# Reshaping a nanobody against a DUF5659 domain

The starting design was a 119-residue nanobody directed at a DUF5659 domain-containing protein from Thermodesulfobacteriota.

Target sequence: MEPQWLYTQLSIVAERLGIALLETNLKHEKPPVKSGICKIGRRYIVITDRQDPIEKRIDLLASCLKLHDLNHVYLLPKIRDFLDRQ

Starting nanobody: QVQLVESGGGLVQAGGSLRLSCAASGYTSGIAVMGWYRQAPGKERELVAGIITKTGKTYYADSVKGRFTISRDNAKNTVYLQMNSLKPEDTAVYYCAAQKLSYYPYEYWGQGTQVTVSS

The two are predicted to dock like this:
Amino acid sequence: MEPQWLYTQLSIVAERLGIALLETNLKHEKPPVKSGICKIGRRYIVITDRQDPIEKRIDLLASCLKLHDLNHVYLLPKIRDFLDRQ
Amino acid sequence: QVQLVESGGGLVQAGGSLRLSCAASGYTSGIAVMGWYRQAPGKERELVAGIITKTGKTYYADSVKGRFTISRDNAKNTVYLQMNSLKPEDTAVYYCAAQKLSYYPYEYWGQGTQVTVSS
Repeated sequence: MEPQWLYTQLSIVAERLGIALLETNLKHEKPPVKSGICKIGRRYIVITDRQDPIEKRIDLLASCLKLHDLNHVYLLPKIRDFLDRQ
Repeated sequence: QVQLVESGGGLVQAGGSLRLSCAASGYTSGIAVMGWYRQAPGKERELVAGIITKTGKTYYADSVKGRFTISRDNAKNTVYLQMNSLKPEDTAVYYCAAQKLSYYPYEYWGQGTQVTVSS
């Protein structure tokens, strides 16, 4: 499965779930800031670092998706299989 | 860990204003979100306003948009809530919250400060 395509598909699912995805440059922050997940009210926010490997950004976004009830969300079969294996 | 101390609560007449402050201390490195929540008696705690520290992006509950403004002093890890045009419905305990980024979000909470709006 092509990583950029996978990232794009997960981003689409995130948007449908009301997850905010913020793609930033964190490497030059003082003090250093790690990428991760946070929450404001009931909304999850994923903050990614554009300088991280795409696999790390995929893993973070997938982790946030798995905090949601996905049973009633349509997912492409490949995407559902990917998330189930995480 | 992280300690959060709220201040600025009190009694105010409807139409009035208050400014809440929340100072974060302890292991504050890595705080990515700060915000205000409120809880009235018999109700669930609800978001009032939040701010992402590195981008400055803000979020507001619909009930407070245009009346409340969240802001942050980056140098001091202090967040403020300016509350204008207060209504009796704004009466609640207001809590400061902070989060560090992780794969599973964790929230630190203050002790709360009472805001009472009289008609």

All structures and binding effects described here were computed, and none was tested by experiment. Numbering is sequential along each chain rather than by an antibody scheme.

The nanobody sat against the target strand running from G36 to I40. Its CDR3 made hydrogen bonds to the backbone of target I37 and K39 and reached the helix bearing target L60 and S63. CDR1 and CDR2 covered target C38, I40 and I45. Two salt bridges joined binder K54 to target E29 and binder E44 to target R42.

Each candidate introduced substitutions into the working design, the best nanobody found up to that point.

## 1. G50→E/I52→K/K54→R

In CDR2, G50 grazed target I40, I52 lay against target I45, and K54 paired with target E29. The prediction for G50→E/I52→K/K54→R was sharply reduced binding, and the candidate was dropped. It had no reliable placement on the target. New charges beside two target isoleucines may have been costly to bury, although no single substitution could be blamed.

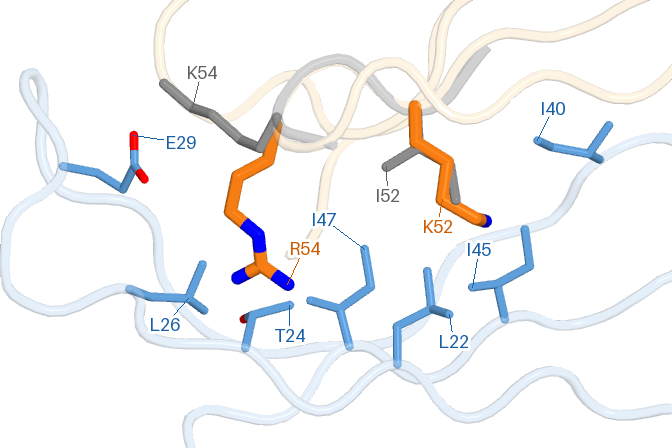
K54→R and I52→K laid onto the earlier pose near target E29, I40 and I45, with old side chains gray, new ones orange and target residues blue. Dashes in these pictures mark polar contacts in a single prediction; the description keeps to bonds found in a majority of the models.

## 2. Y103→W

Y103 in CDR3 rested on target L60 and S63. With tryptophan introduced, predicted affinity held about steady, so tyrosine stayed. W103 kept both contacts and reached target D59, while binder Y59 lost target I45. The helix apparently accommodated a larger ring with little net benefit.

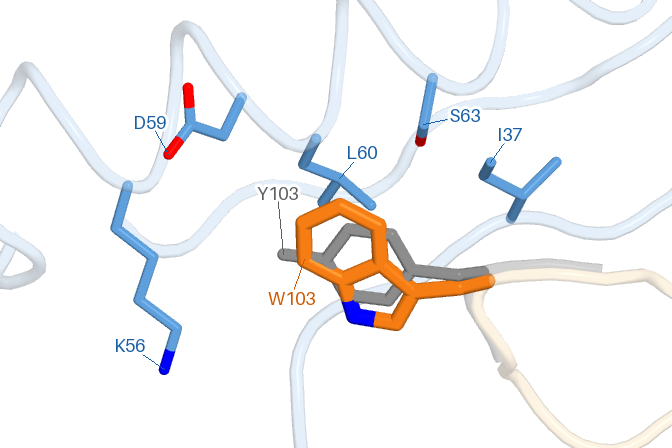
Y103→W beside target D59, L60 and S63.

## 3. I52→G

I52 provided CDR2 with a hydrophobic contact to target I45. Once glycine replaced it, the modeled interaction weakened greatly, and I52 was retained. No dependable complex emerged. Removing the side chain probably left a gap at the interface and may also have loosened the loop.

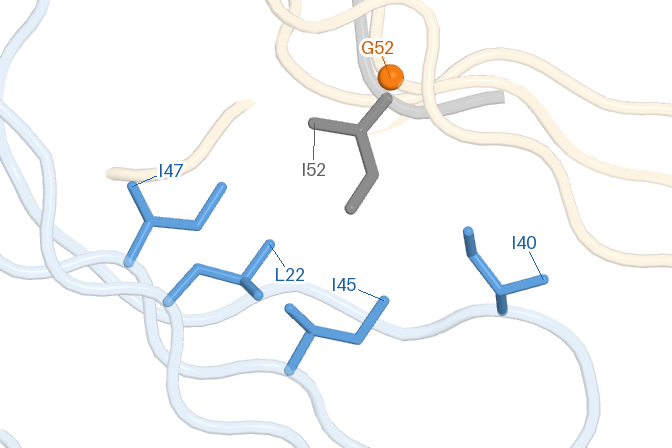
I52→G laid onto the earlier pose near target L22, I40, I45 and I47.

## 4. Q99→N/S102→G/P105→L

In CDR3, Q99 hydrogen-bonded to the backbone of target K39, S102 to that of target I37, and P105 nestled against target I37, C38 and Y44. The combination was predicted to reduce binding severely and was discarded. Its position on the target was unresolved. Shortening the glutamine or losing proline's rigidity could have disturbed the loop, but the effects were inseparable.

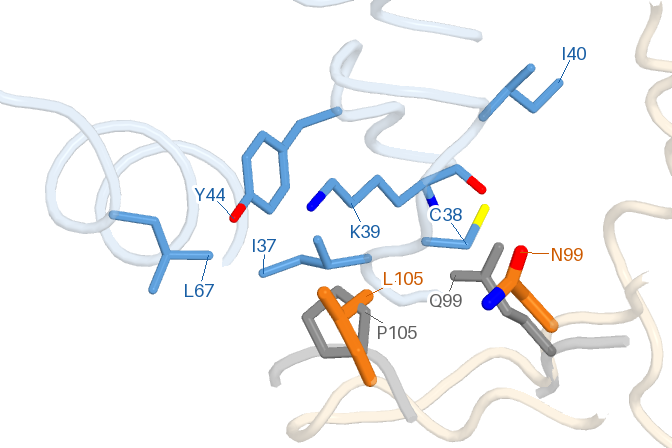
P105→L and Q99→N near target I37, C38, K39 and Y44.

## 5. K54→M/Y59→W/Y103→L

K54 formed the salt bridge to target E29, Y59 in CDR2 covered target I40, R43 and I45, and Y103 met the target helix. With all three replaced, computed affinity scarcely moved, and the working design stood. M54 traded the salt bridge for target L26, V33 and I47. W59 kept tyrosine's partners, whereas L103 only skimmed the target. A gain at one position may have offset a loss at another.

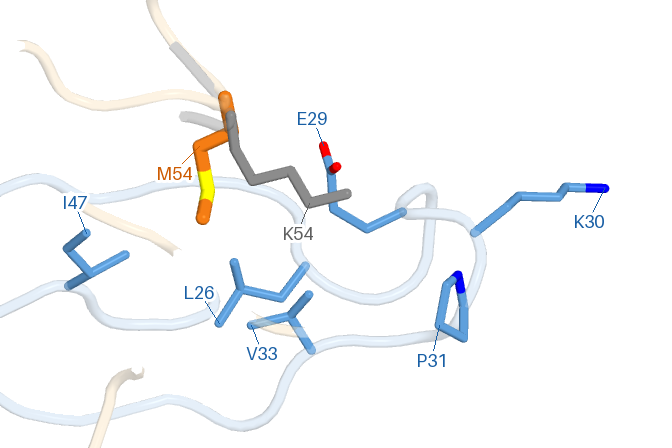
K54→M near target L26, E29, V33 and I47.

## 6. Y103→H

The ring of Y103 spanned target L60 and S63. Once histidine was introduced, the predicted interaction weakened, and the candidate was set aside. H103 held only target L60. A smaller, more polar ring probably covered this surface less well than tyrosine or tryptophan.

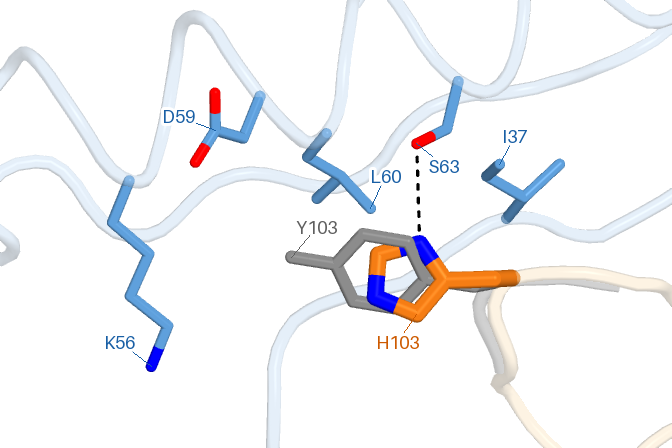
Y103→H beside target D59, L60 and S63.

## 7. V33→I/K57→R/Y103→H

V33 in CDR1 contacted target C38 and I40, K57 in CDR2 brushed target L22, and Y103 lay on target L60 and S63. The prediction was reduced binding, so none of these substitutions was kept. I33 and R57 reproduced the old contacts, while H103 retained both partners and added a hydrogen bond to target D59. The contacts did not explain the decline, though it agreed with the result for histidine alone.

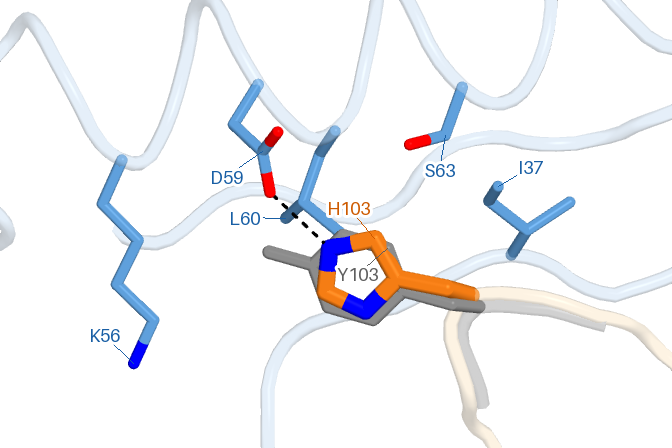
Y103→H in this combination, near target D59, L60 and S63.

## 8. K54→I

K54 lay against target E29 and paired with its charge. With isoleucine introduced, predicted affinity rose, and this candidate became the working design. I54 gave up the salt bridge but still touched target E29 and added target V33, while binder Y59 lost target R43.

An exposed salt bridge often contributes little, because both charges are already well solvated. A nonpolar side chain probably made better use of the neighboring hydrophobic patch, which methionine had also reached.

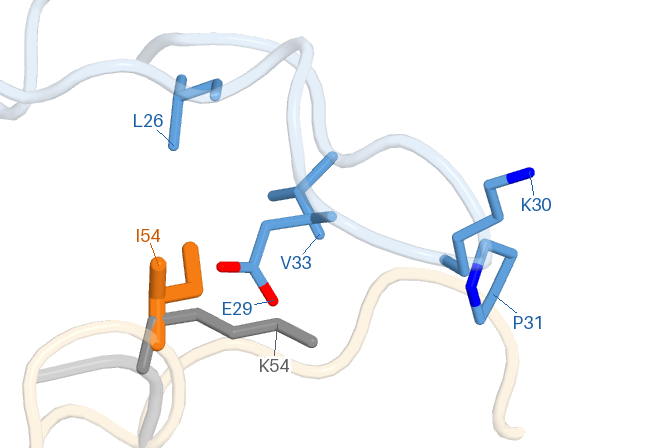
K54→I near target L26, E29 and V33.

## 9. S102→P

S102 shared a backbone-to-backbone hydrogen bond with target I37. Once proline was introduced, the modeled interaction persisted at about the same strength, and serine stayed. P102, lacking a backbone NH, made no stable target contact. Binder Y103 lost the helix and binder E44 its salt bridge, but binder Y59 gained target R43 and binder L101 gained target I37. Those gains may have compensated.

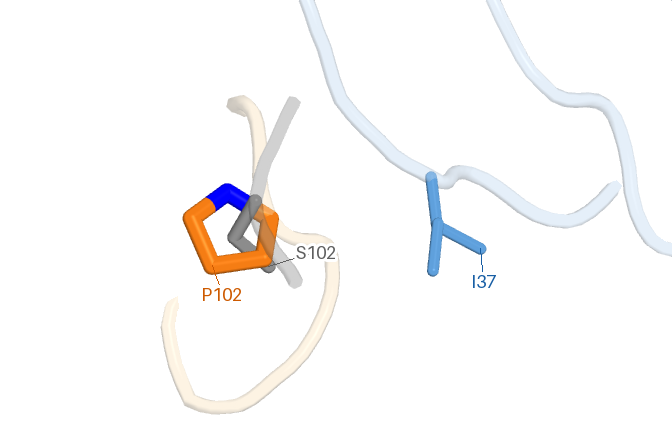
S102→P beside target I37.

## 10. L101→F

L101 in CDR3 fitted against target S35, G36, C38 and I47. Phenylalanine was predicted to reduce binding and was not adopted. F101 kept target G36 and I47 but exchanged the other two for target V33 and K34. Binder Y104 lost target L67, although binder I52 and Y59 gained contacts. The ring seemed too bulky to sit where leucine had.

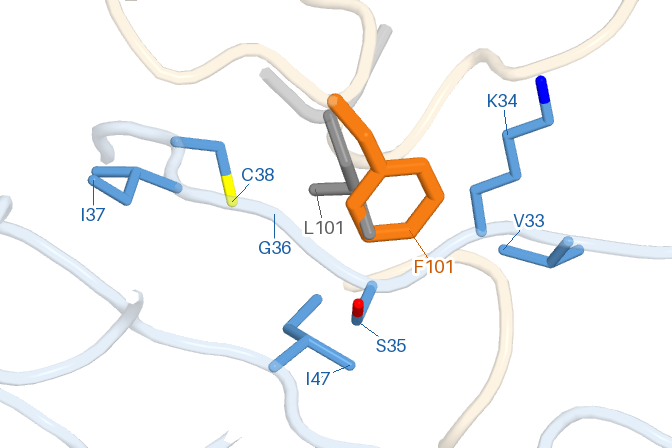
L101→F among target V33, K34, G36, C38 and I47.

## 11. V33→L/Q99→Y/L101→Y

Binder V33, Q99 and L101 all converged on target C38. With all three enlarged, predicted affinity fell steeply, and the candidate was dropped. No trustworthy binding arrangement was found. Crowding around the central strand was a plausible cause, though it could not be assigned to one residue.

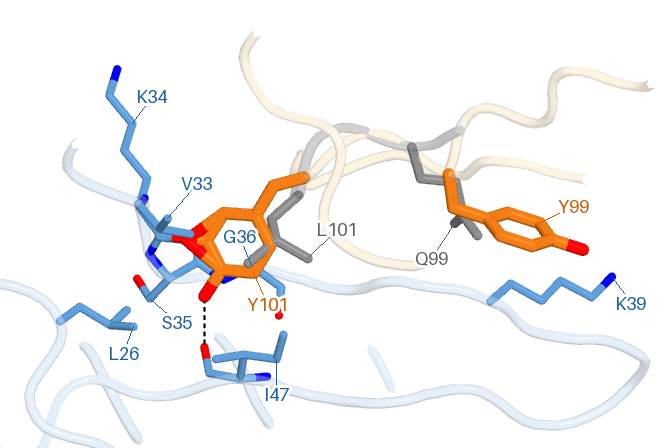
L101→Y and Q99→Y near target G36, K39 and I47.

## 12. Q99→E

Q99 touched target C38 and K39 and hydrogen-bonded to the latter's backbone. Once glutamate was introduced, the computed interaction weakened, so glutamine remained. E99 kept the same contacts but formed no salt bridge with that lysine. Binder L101 gained target I37, while binder Y59 lost target I45 and binder Y104 lost target L67. An unpaired charge may have suited this position less than a neutral amide.

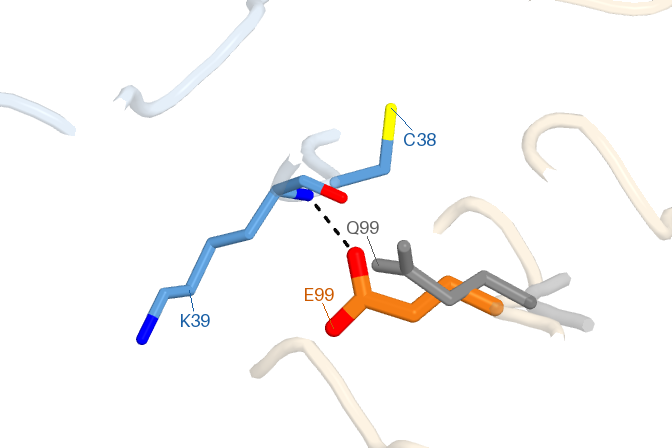
Q99→E beside target C38 and K39.

## 13. K100→P

K100 in CDR3 made only glancing contact with target I37. The prediction for proline was reduced binding, and lysine was kept. P100 was equally peripheral, so the contacts offered no explanation. Proline may have constrained the backbone unfavorably between binder Q99 and L101.

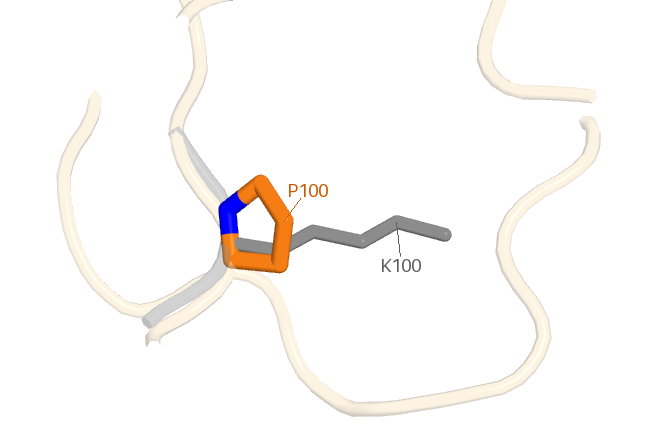
K100→P, with no target residue close enough to be drawn.

## 14. I52→W/I54→N/L101→W

In the working design, I52 contacted target I45 and I47, I54 met target E29 and V33, and L101 lay between target S35, G36, C38 and I47. With these substitutions introduced, predicted affinity dropped sharply, and the candidate was rejected. It could not be placed with confidence. Two tryptophans may have overfilled the area around target I47, while asparagine removed a nonpolar side chain.

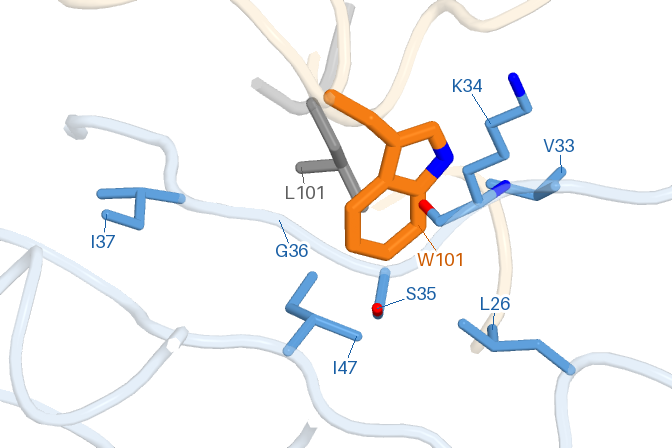
L101→W laid onto the earlier pose near target V33, S35, G36 and I47.

## 15. T55→D/Y59→E/S102→E

T55 in CDR2 brushed target T24, Y59 covered target I40 and I45, and S102 bonded to the backbone of target I37. Once the three acidic residues were introduced, the modeled interaction weakened, and they were not carried forward. E59 gained a salt bridge to target R43 but lost target I45. D55 grazed target L22, E102 kept the backbone bond, and binder L101 gained target V33. The new charge pair may not have repaid the lost aromatic cover, although the other substitutions could have contributed.

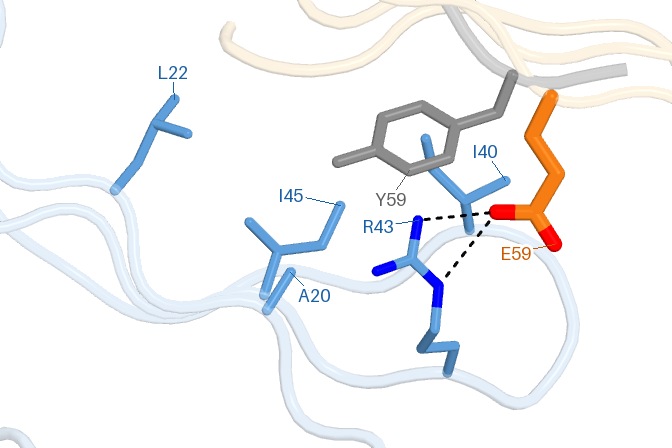
Y59→E near target I40, R43 and I45.

## 16. I51→Y

I51 in CDR2 had only marginal contact with target I40. Tyrosine was predicted to leave binding essentially unchanged, so the working design stood. Y51 was just as remote, suggesting that this side chain pointed away from the interface.

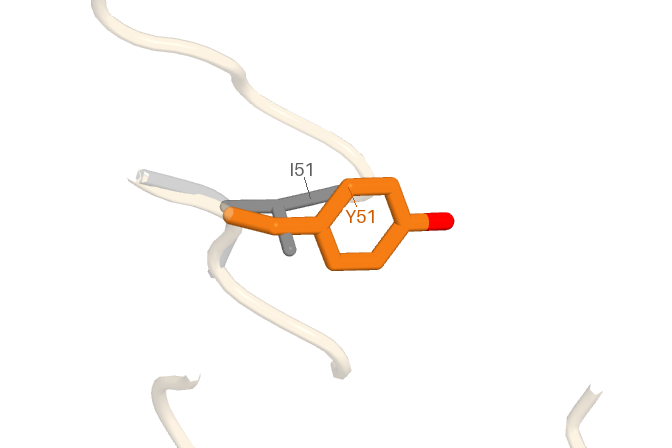
I51→Y, with no target residue close enough to be drawn.

## 17. G50→L/S102→V/E107→L

G50 skirted target I40, S102 bonded to target I37, and E107 in CDR3 lightly touched target K39. With these three substitutions, computed affinity fell steeply, and the candidate was discarded. No convincing complex formed. Leucine may have been too large for position 50, or branched valine may have strained CDR3, but neither was tested alone.

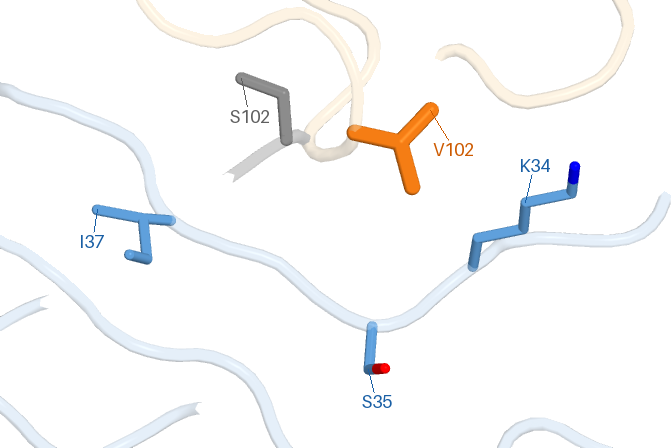
S102→V near target K34, S35 and I37.

## 18. G50→A/S102→G/Y104→H

G50 hardly reached target I40, S102 held the backbone of target I37, and Y104 in CDR3 leaned on target L67. Once these substitutions were introduced, the predicted interaction strengthened, and the candidate became the working design. A50 settled against target I40, and G102 preserved the backbone bond. H104 left target L67 and only grazed target I37, while binder E44 lost its salt bridge.

Alanine's methyl group may have filled a small gap, and glycine may have eased the loop's geometry. Neither could be credited alone, and S102→G had also appeared in the much poorer candidate 4.

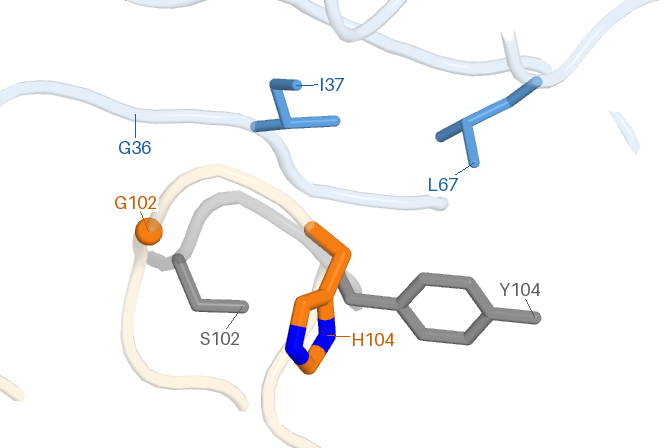
S102→G and Y104→H near target G36, I37 and L67.

## The resulting design

The best design overall was candidate 18, carrying G50→A/K54→I/S102→G/Y104→H. It was predicted to bind far better than the starting nanobody, with moderate confidence in the modeled interface.

Final sequence: QVQLVESGGGLVQAGGSLRLSCAASGYTSGIAVMGWYRQAPGKERELVAAIITITGKTYYADSVKGRFTISRDNAKNTVYLQMNSLKPEDTAVYYCAAQKLGYHPYEYWGQGTQVTVSS

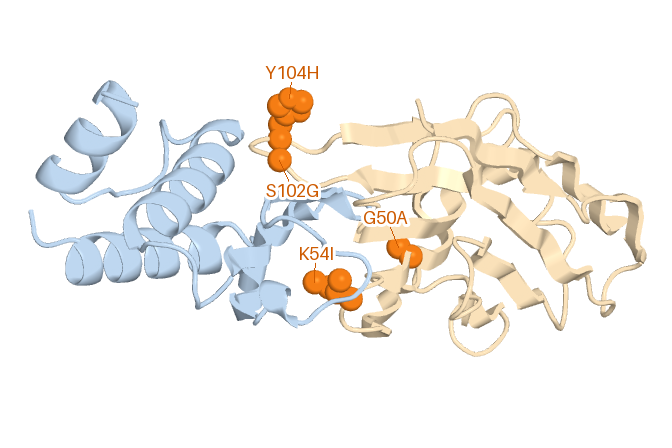
The final complex, with the target pale blue, the binder pale orange and side chains that differ from the start as orange spheres.

## What the target wants from a binder

The predictions favored a close, largely nonpolar fit around target C38, I40, I45 and I47. Binder V33, L47, I52, Y59, L101 and P105 supplied much of that surface. Single substitutions supported isoleucine over glycine at 52, leucine over phenylalanine at 101, and isoleucine over lysine at 54. Small alanine at 50 had support only in combination.

The polar anchors were hydrogen bonds to the target backbone: binder Y37 to target G41, binder Q99 to target K39, and binder G102 to target I37. Neutral glutamine was preferred to glutamate at 99, whereas the bond at 102 could be lost with little net cost. Against the target helix, position 103 favored tyrosine or tryptophan over histidine.

The predictions argued against proline at 100 and, less directly, against added charge or bulk in the center of the interface. Neither starting salt bridge survived in the best design, so well-fitted hydrophobic side chains appeared to matter more than charge pairs at the rim.